The surface that the binder covers is a long stretch of helices, where nonpolar side chains lie between charged and polar ones. It belongs to a protein from Sporomusaceae that contains a methyl-accepting chemotaxis protein (MCP) signalling domain.

The target sequence, possibly one domain of that protein, is: MVSAGQKAIQLAADLTKRNEETVQVISFIRTIAQQTNLLGLNAAIEAARAGEQGRGFAVVAEEVRKLADQSQDATKKIQATLQEMSKAVSDIYKSIEITSSVSQQQAAATQEIAANLEEINKGARSLEDYVERYK

The starting design, a 69-residue minibinder of two helices joined by a loop, is: PSEAEEKLSEIEDMLTSNLNSVEELIKENEGNPALQKALYKLKDTIERALAEVEELRVLVELAEEAEES

Folding the sequences together gives this model.
Amino acid sequence: MVSAGQKAIQLAADLTKRNEETVQVISFIRTIAQQTNLLGLNAAIEAARAGEQGRGFAVVAEEVRKLADQSQDATKKIQATLQEMSKAVSDIYKSIEITSSVSQQQAAATQEIAANLEEINKGARSLEDYVERYK
Amino acid sequence: PSEAEEKLSEIEDMLTSNLNSVEELIKENEGNPALQKALYKLKDTIERALAEVEELRVLVELAEEAEES
């Protein structure tokens, strides 16, 4: 029979696995948002070249750029929250570690999982820093 | 629906399932204060992540609709 502490460890392991997938999706969406911003810029330039005939196109181009900027900001918020989730997962492991010597082997394996999650978050921050340099 | 919208919806489903599991564990662990504190912190973080992902999915949907105009 699985104890409540073991259920919490299983939840923490599931979150660790899913955070890796989530980081990759969020980074992909951030890249798309940056590309969408550039497409909006190009569309705004073409609308300017079309003069009066491009006025409606210009409105759409600016709205696309606004949504792209908002999407980039949203990806930054999500990445920061995923880092906070990794810390909350680490706190679960620490609270369980306090309880018994039987938990020491599981706590050591669990801390390895938390370290892997930190490496994933560092990778996402490195990609974010790289993207910032090419603004 | 785009691939980005589908993947965000999958993340929303996973976070919702994990939130339900955390709430159940909070009920089951009322006698363990250290674990309770960690579970409430995790609950709050999952709730914030869910709201942020839902917001991003809406932004992606709106951007795609604007492109179709």
């Amino acid at each position: 029979m699985v104890s409540a502490g073991q259920k919490a460890i299983q939840l923490a392991a599931d979150l660790t696995k899913r955070n890796e997938e989530t980081v990759q999706v969020i980074s992909f969406i951030r890249t798309i948002a940056q590309q969408t911003n550039l497409l909006g810029l190009n569309a705004a330039i073409e609308a300017a070249r079309a003069g009066e005939q491009g006025r409606g196109f210009a409105v759409v181009a600016e709205e696309v750029r606004k949504l792209a900027d908002q999407s980039q900001d949203a990806t930054k918020k999500i990445q920061a929250t995923l880092q906070e989730m990794s810390k909350a997962v680490s706190d679960i492991y620490k609270s369980i570690e306090i309880t018994s010597s039987v938990s020491q082997q599981q706590a050591a394996a669990t801390q390895e999982i938390a370290a892997n999650l930190e490496e994933i978050n560092k990778g996402a921050r490195s990609l974010e820093d790289y993207v910032e340099r090419y603004k | 629906p785009s691939e980005a919208e589908e993947k965000l919806s999958e993340i929303e489903d996973m976070l919702t399932s994990n939130l339900n599991s955390v709430e159940e564990l909070i009920k089951e662990n009322e006698g363990n204060p250290a674990l309770q504190k960690a579970l409430y912190k995790l609950k709050d973080t999952i709730e914030r992540a869910l709201a942020e992902v839902e917001e991003l999915r809406v932004l992606v949907e709106l951007a795609e609709e604007a492109e179709e105009s």

All structures and effects described here are computed, with each predicted complex judged at its interface, and none is measured. Each mutant is made from the running best and compared with it.

What E to F at position 52 produces is much weaker predicted binding. The binder's E52, in its second helix, lies against target K77 and I78 and hydrogen-bonds to T81. Phenylalanine is bulkier and cannot accept that bond, which may be why the mutant has no reliable placement on the target.

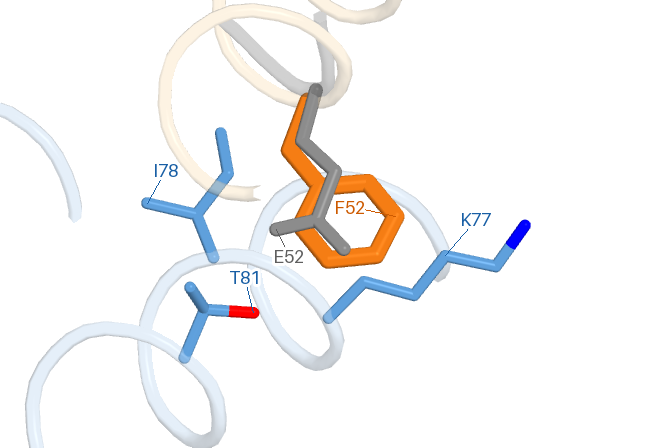
E to F at position 52, laid onto the earlier pose by target K77, I78 and T81, with the old side chain gray, the new one orange and target residues blue. In every panel, a dashed line is a polar contact in that particular model; some don't hold up in repeat predictions, and the text doesn't count them.

The next mutation modeled is S to A at position 21, and it appears to enhance binding greatly. Serine, in the first helix, only grazes target L11, whereas alanine packs against it. Removing the hydroxyl probably suits this nonpolar neighbor, and alanine also favors a helix. This mutant becomes the running best.

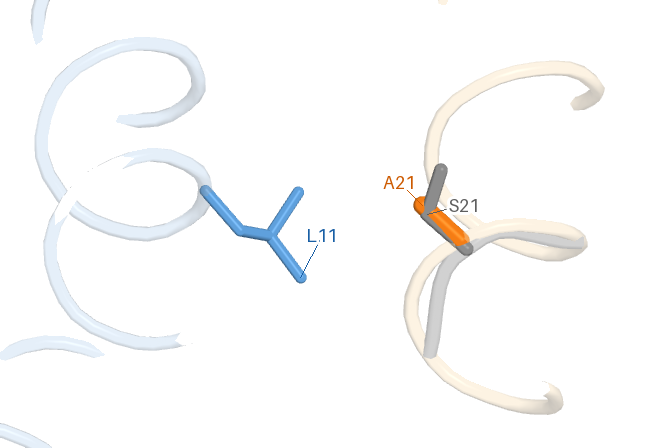
S to A at position 21, beside target L11.

Changing E to Q at position 61 renders the binder far less sticky toward the target in the prediction. Neither side chain keeps a contact with the target, and elsewhere the binder's L15 gains one with target M85. The contacts do not explain the loss.

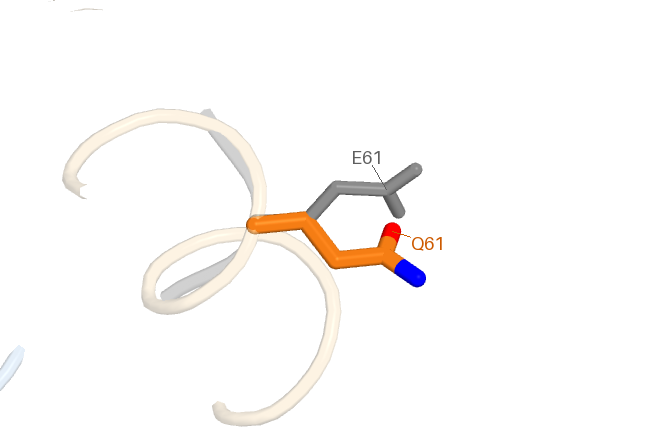
E to Q at position 61, with no target residue near enough to draw.

Together, N to S at position 32, E to N at 52, L to F at 56 and L to D at 59 weaken predicted binding severely, and the pose becomes uncertain. In the running best, the loop's N32 hydrogen-bonds to target T99, L56 nestles among I29, S71, A74, T75 and I78, and L59 rests on Q70. Phenylalanine could crowd the leucine's niche, and the shorter residues at 32 and 52 could miss their partners, but the effects cannot be separated.

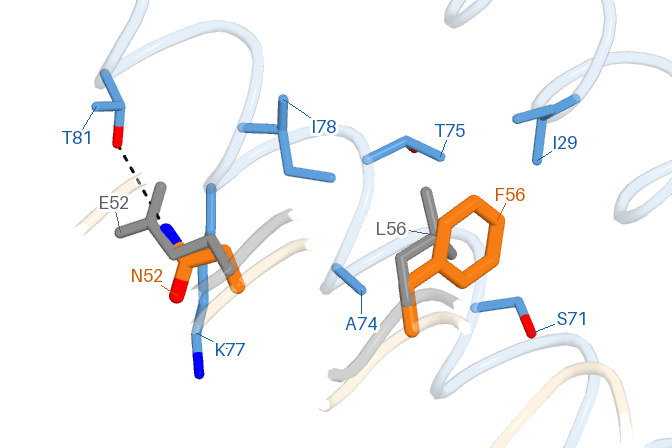
L to F at position 56 and E to N at 52, among target I29, S71, A74, T75, K77, I78 and T81.

The combination of K to R at position 41, T to I at 45, L to I at 59 and E to S at 68 produces much weaker computed binding. K41 forms a salt bridge with target D91, while arginine merely brushes E84. I45 keeps threonine's contacts with target E84 and M85, I59 adds L67 and S71 to Q70, and position 68 stays clear of the target. The binder's A4 also leaves target I29. Wider contact at one position is no guarantee of a better design.

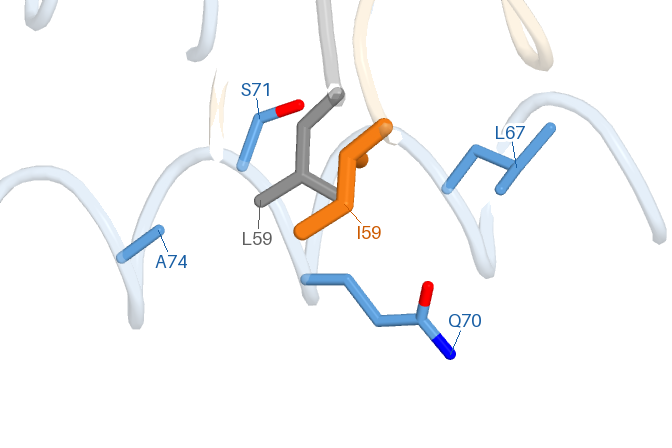
L to I at position 59, near target L67, Q70, S71 and A74.

Modeled next are K to E at position 41, I to V at 46, E to M at 52 and S to M at 69, which appear to impair binding heavily. No trustworthy pose emerges. Glutamate at 41 would face the like charge of target D91, valine offers less surface to M85, and methionine at 52 is a poor hydrogen-bond partner for T81. Any of these could contribute, as could the larger residue at 69, near target V60.

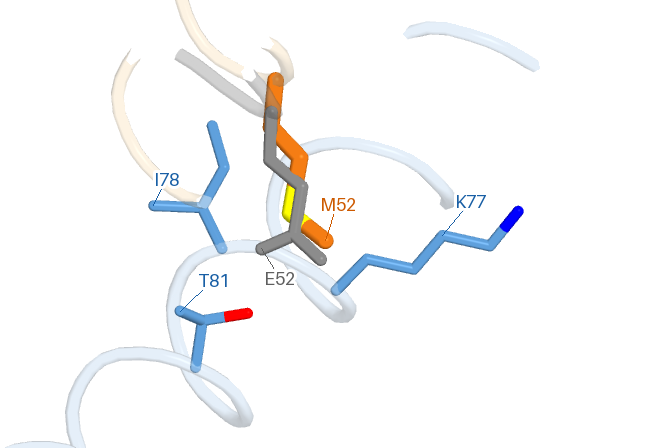
E to M at position 52, beside target K77, I78 and T81.

On its own, I to E at position 46 is predicted to make the binder far less sticky. Glutamate still touches target M85, but it brings a charge to a nonpolar contact, which is probably costly. The backbone of binder A34 gains a hydrogen bond to S95, while binder A4, N18 and K41 lose their contacts with I29, L11 and D91, respectively.

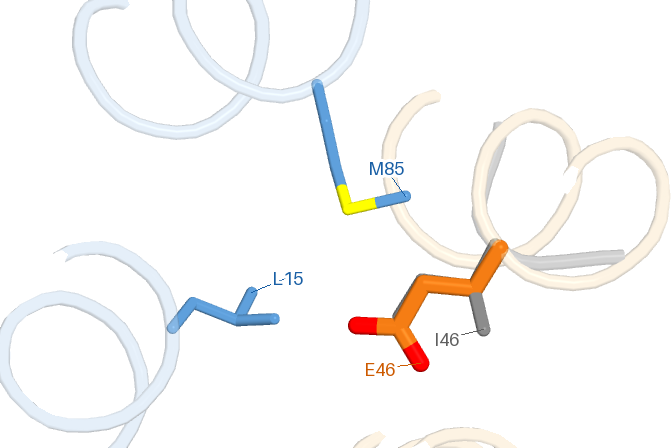
I to E at position 46, near target L15 and M85.

What N to D at position 18, L to K at 42, E to H at 52 and A to Q at 66 do to predicted binding is weaken it sharply. The complex is too uncertain to show new contacts. N18 had rested on target L11 and L15, and L42 on L15, A88 and I92. A lysine in that nonpolar patch is a plausible liability, but E52 is also replaced, so no single mutation can be blamed.

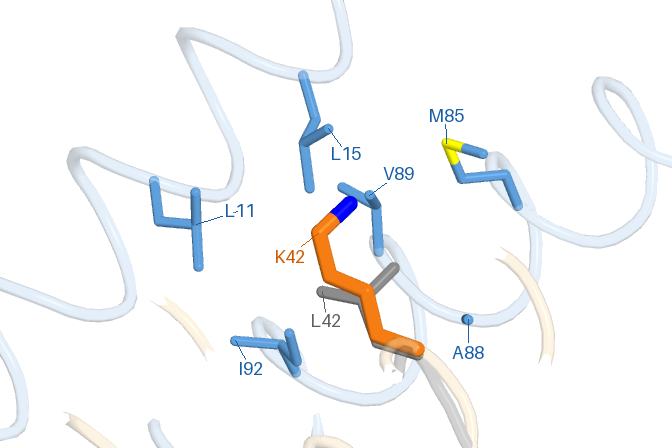
L to K at position 42, laid onto the earlier pose among target L11, L15, M85, A88, V89 and I92.

A mutant with A to E at position 4, V to F at 22, R to S at 48 and A to I at 63 gives much weaker predicted binding, with no dependable pose. Serine cannot replace R48's salt bridge to target E84. The other mutations enlarge side chains already touching target I29, L11 and L67, respectively, so crowding is also possible.

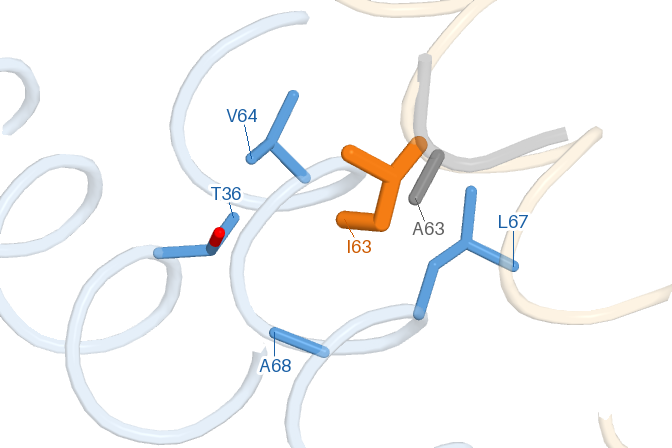
A to I at position 63, laid onto the earlier pose near target T36, V64, L67 and A68.

When A to Q at position 34, A to W at 49, V to L at 53 and S to L at 69 are modeled, binding appears greatly impaired and the binder's placement is doubtful. All enlarge a side chain near the target. A49 lightly touches target T81 and M85, and V53 already meets I78, so tryptophan and leucine may lack room. A light contact need not mean an empty pocket.

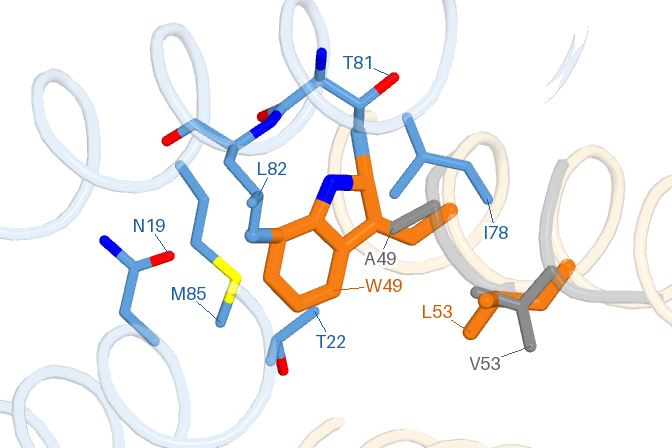
A to W at position 49 and V to L at 53, near target T22, I78, T81 and M85.

Changing E to M at position 67 leaves the binder less sticky in the model. Both side chains rest on target V64, so methionine finds no new partner. At the start of the first helix, binder E3 and K7 pick up target F28 and A4 loses I29; elsewhere the A34 backbone bonds to S95. These shifts offer no clear cause.

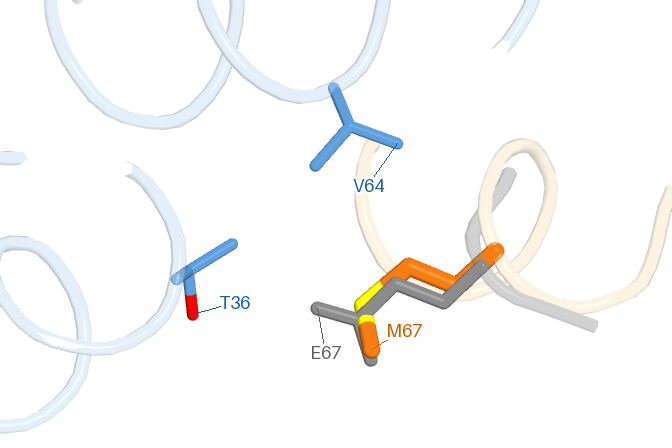
E to M at position 67, near target T36 and V64.

What A to L at position 66 does to computed binding is weaken it greatly. Leucine packs against target E63, V64 and L67, which alanine only skims. Binder E3 and K7 again reach F28 as A4 leaves I29. The extra bulk may disturb how the helices sit, although the contacts alone do not account for the drop.

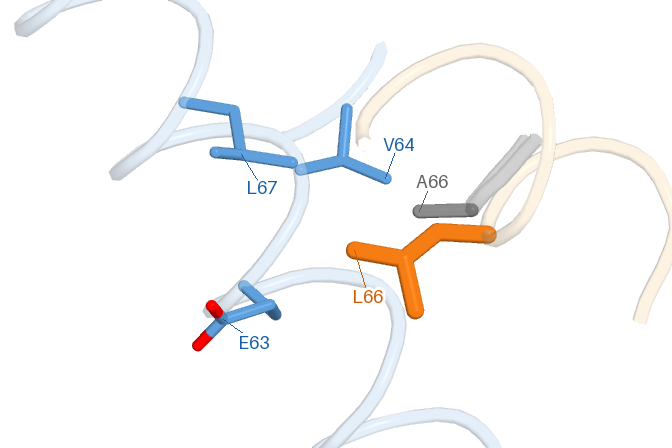
A to L at position 66, against target E63, V64 and L67.

What E to R at position 10, M to I at 14, N to D at 18 and A to L at 63 produce is tighter predicted binding. Position 10 stays off the target, and I14 lies against target R18 as methionine did. D18 keeps target L15, gives up L11 and forms a salt bridge with R18. L63 extends alanine's contact with target L67 to T36 and V64. The charge pair and the fuller packing are both plausible sources of the gain, though neither is tested alone. This mutant becomes the running best, with all four mutations carried forward.

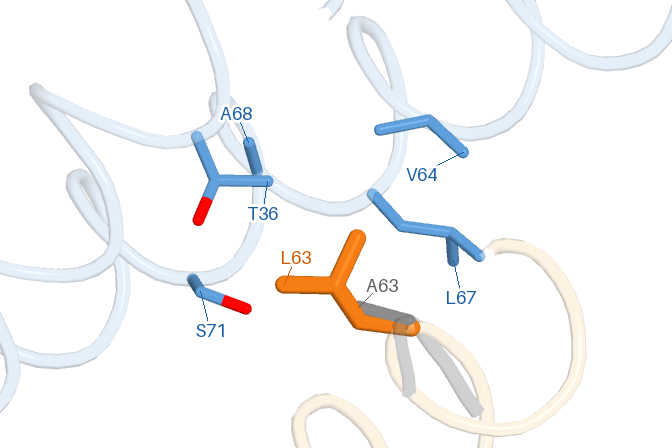
A to L at position 63, among target T36, V64, L67, A68 and S71.

The model next takes L to K at position 8, I to M at 14, L to G at 15 and E to K at 28, and binding appears badly impaired, with the pose unresolved. Lysine at 8 puts a charge beside target I29, and lysine at 28 turns a salt bridge with target K7 into likely repulsion. Glycine may loosen the helix. Methionine at 14 is a less likely cause, since earlier designs accommodate it.

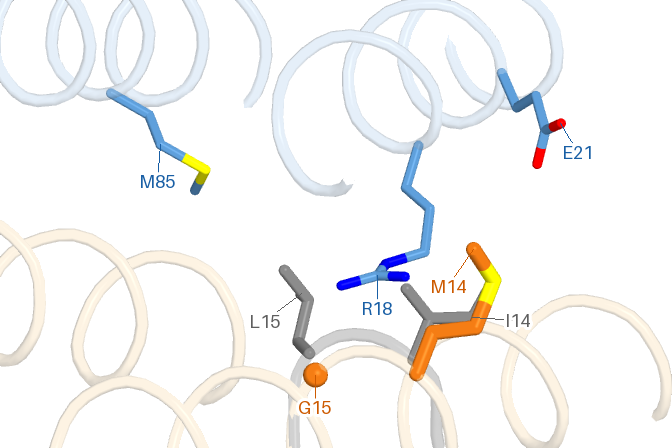
I to M at position 14 and L to G at 15, laid onto the earlier pose near target R18, E21 and M85.

Changing K to L at position 7 renders the binder much less sticky in the prediction. Leucine retains lysine's contacts with target V25 and F28. Binder I11, L15 and N32 gain packing on I26, M85 and T99, respectively, but L56 loses I29. Lysine may suit this spot because its carbon chain can pack while its charged tip stays in water.

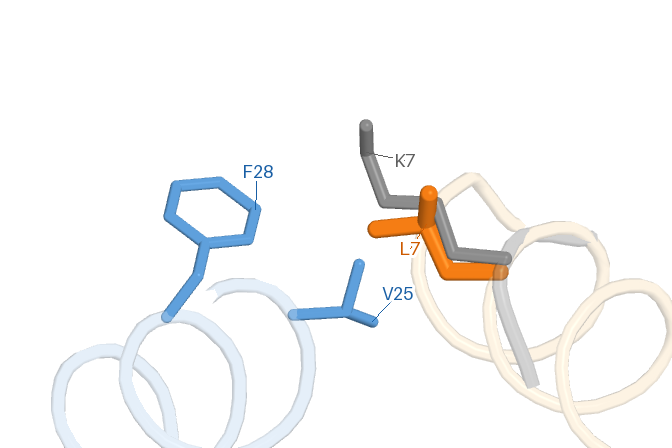
K to L at position 7, against target V25 and F28.

The joint effect of L to I at position 8, I to V at 14, D to E at 18 and L to T at 59 is to weaken predicted binding considerably. I8 and V14 still meet target I29 and R18, T59 touches S71 as well as Q70, and binder L15 gains M85. E18 stays on target L15 but loses the salt bridge to R18. Side-chain length may therefore matter as well as charge, although the three new β-branched residues, which favor helices only modestly, could also be involved.

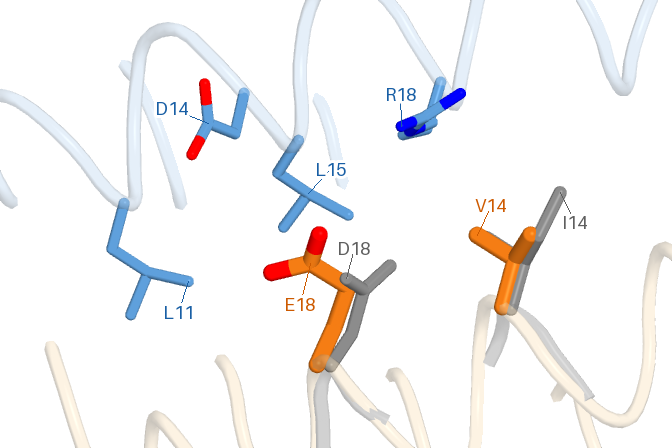
D to E at position 18 and I to V at 14, near target L11, D14, L15 and R18.

Made on the current running best, E to M at position 67 produces essentially unaltered predicted binding. Methionine now reaches target T36 as well as V64. The same mutation was harmful earlier, so its effect seems to depend on the rest of the binder. It is not carried forward.

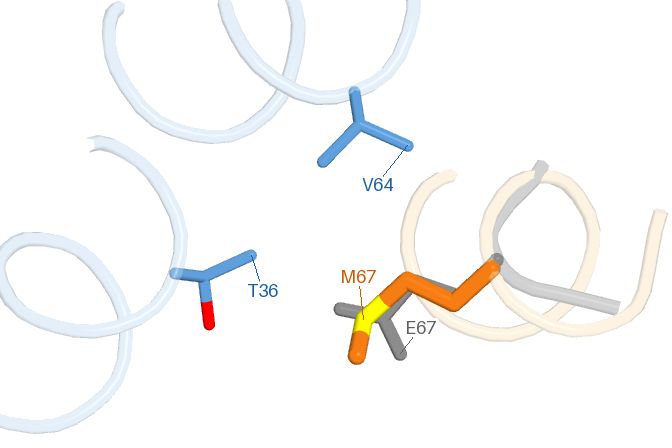
E to M at position 67, beside target T36 and V64.

When L to A at position 42 is modeled, binding appears about the same. Leucine packs against target L15, A88 and I92, while alanine just grazes M85, A88 and I92, and binder I11 gains I26. A well-packed residue can evidently be dispensable, perhaps because its neighbors hold the helix in place. The running best keeps its leucine.

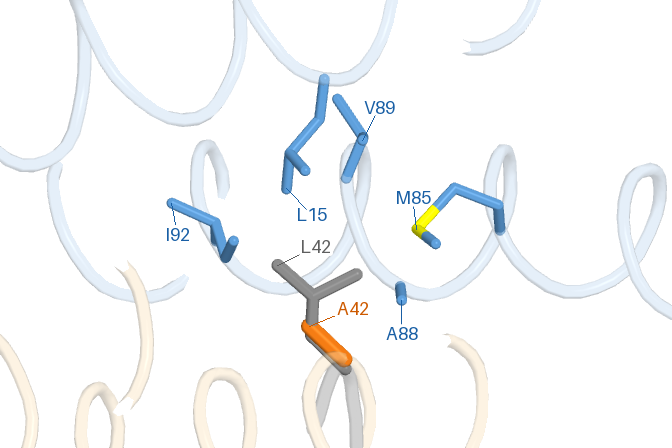
L to A at position 42, among target L15, M85, A88, V89 and I92.

The best design overall carries S to A at position 21, E to R at 10, M to I at 14, N to D at 18 and A to L at 63. Its interface is modeled with confidence, and it is predicted to bind far better than the start.

Its sequence is: PSEAEEKLSRIEDILTSDLNAVEELIKENEGNPALQKALYKLKDTIERALAEVEELRVLVELLEEAEES

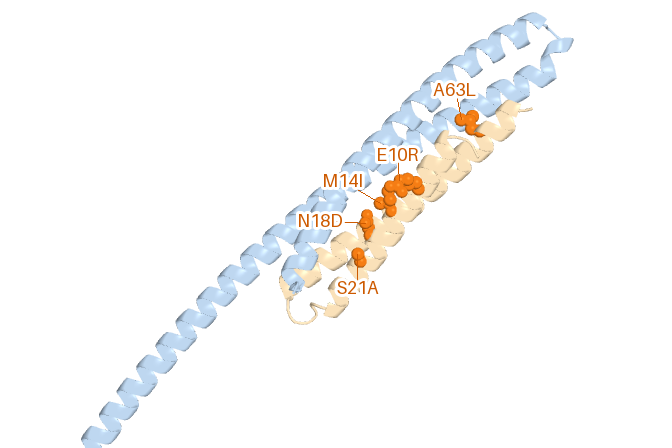
The final complex, with the target pale blue, the binder pale orange and side chains that differ from the start as orange spheres.

For this target, the predictions favor nonpolar packing along both binder helices. In the first, L8 meets target I29, I11 meets T22 and V25, and V22 and L25 cover L11. In the second, I46 meets target M85, V53 meets I78, L56 sits between I29 and I78, and L63 reaches T36, V64 and L67. Alanine is favored over serine at position 21, although its contact with L11 is not a steady feature of the final model, and position 42 accepts either leucine or alanine.

Among polar residues, the predictions favor glutamate at 52 for target T81 and lysine at 7 beside V25 and F28. The final model also pairs binder D18 with target R18, E28 with K7, R48 with E84 and E55 with K77, though none of these salt bridges is tested alone. The predictions disfavor an acidic residue at 46, phenylalanine at 52, leucine at 7 or 66, and glutamine at 61, even though that position has no steady target contact. Added bulk or added contact, by itself, is a poor guide to predicted binding.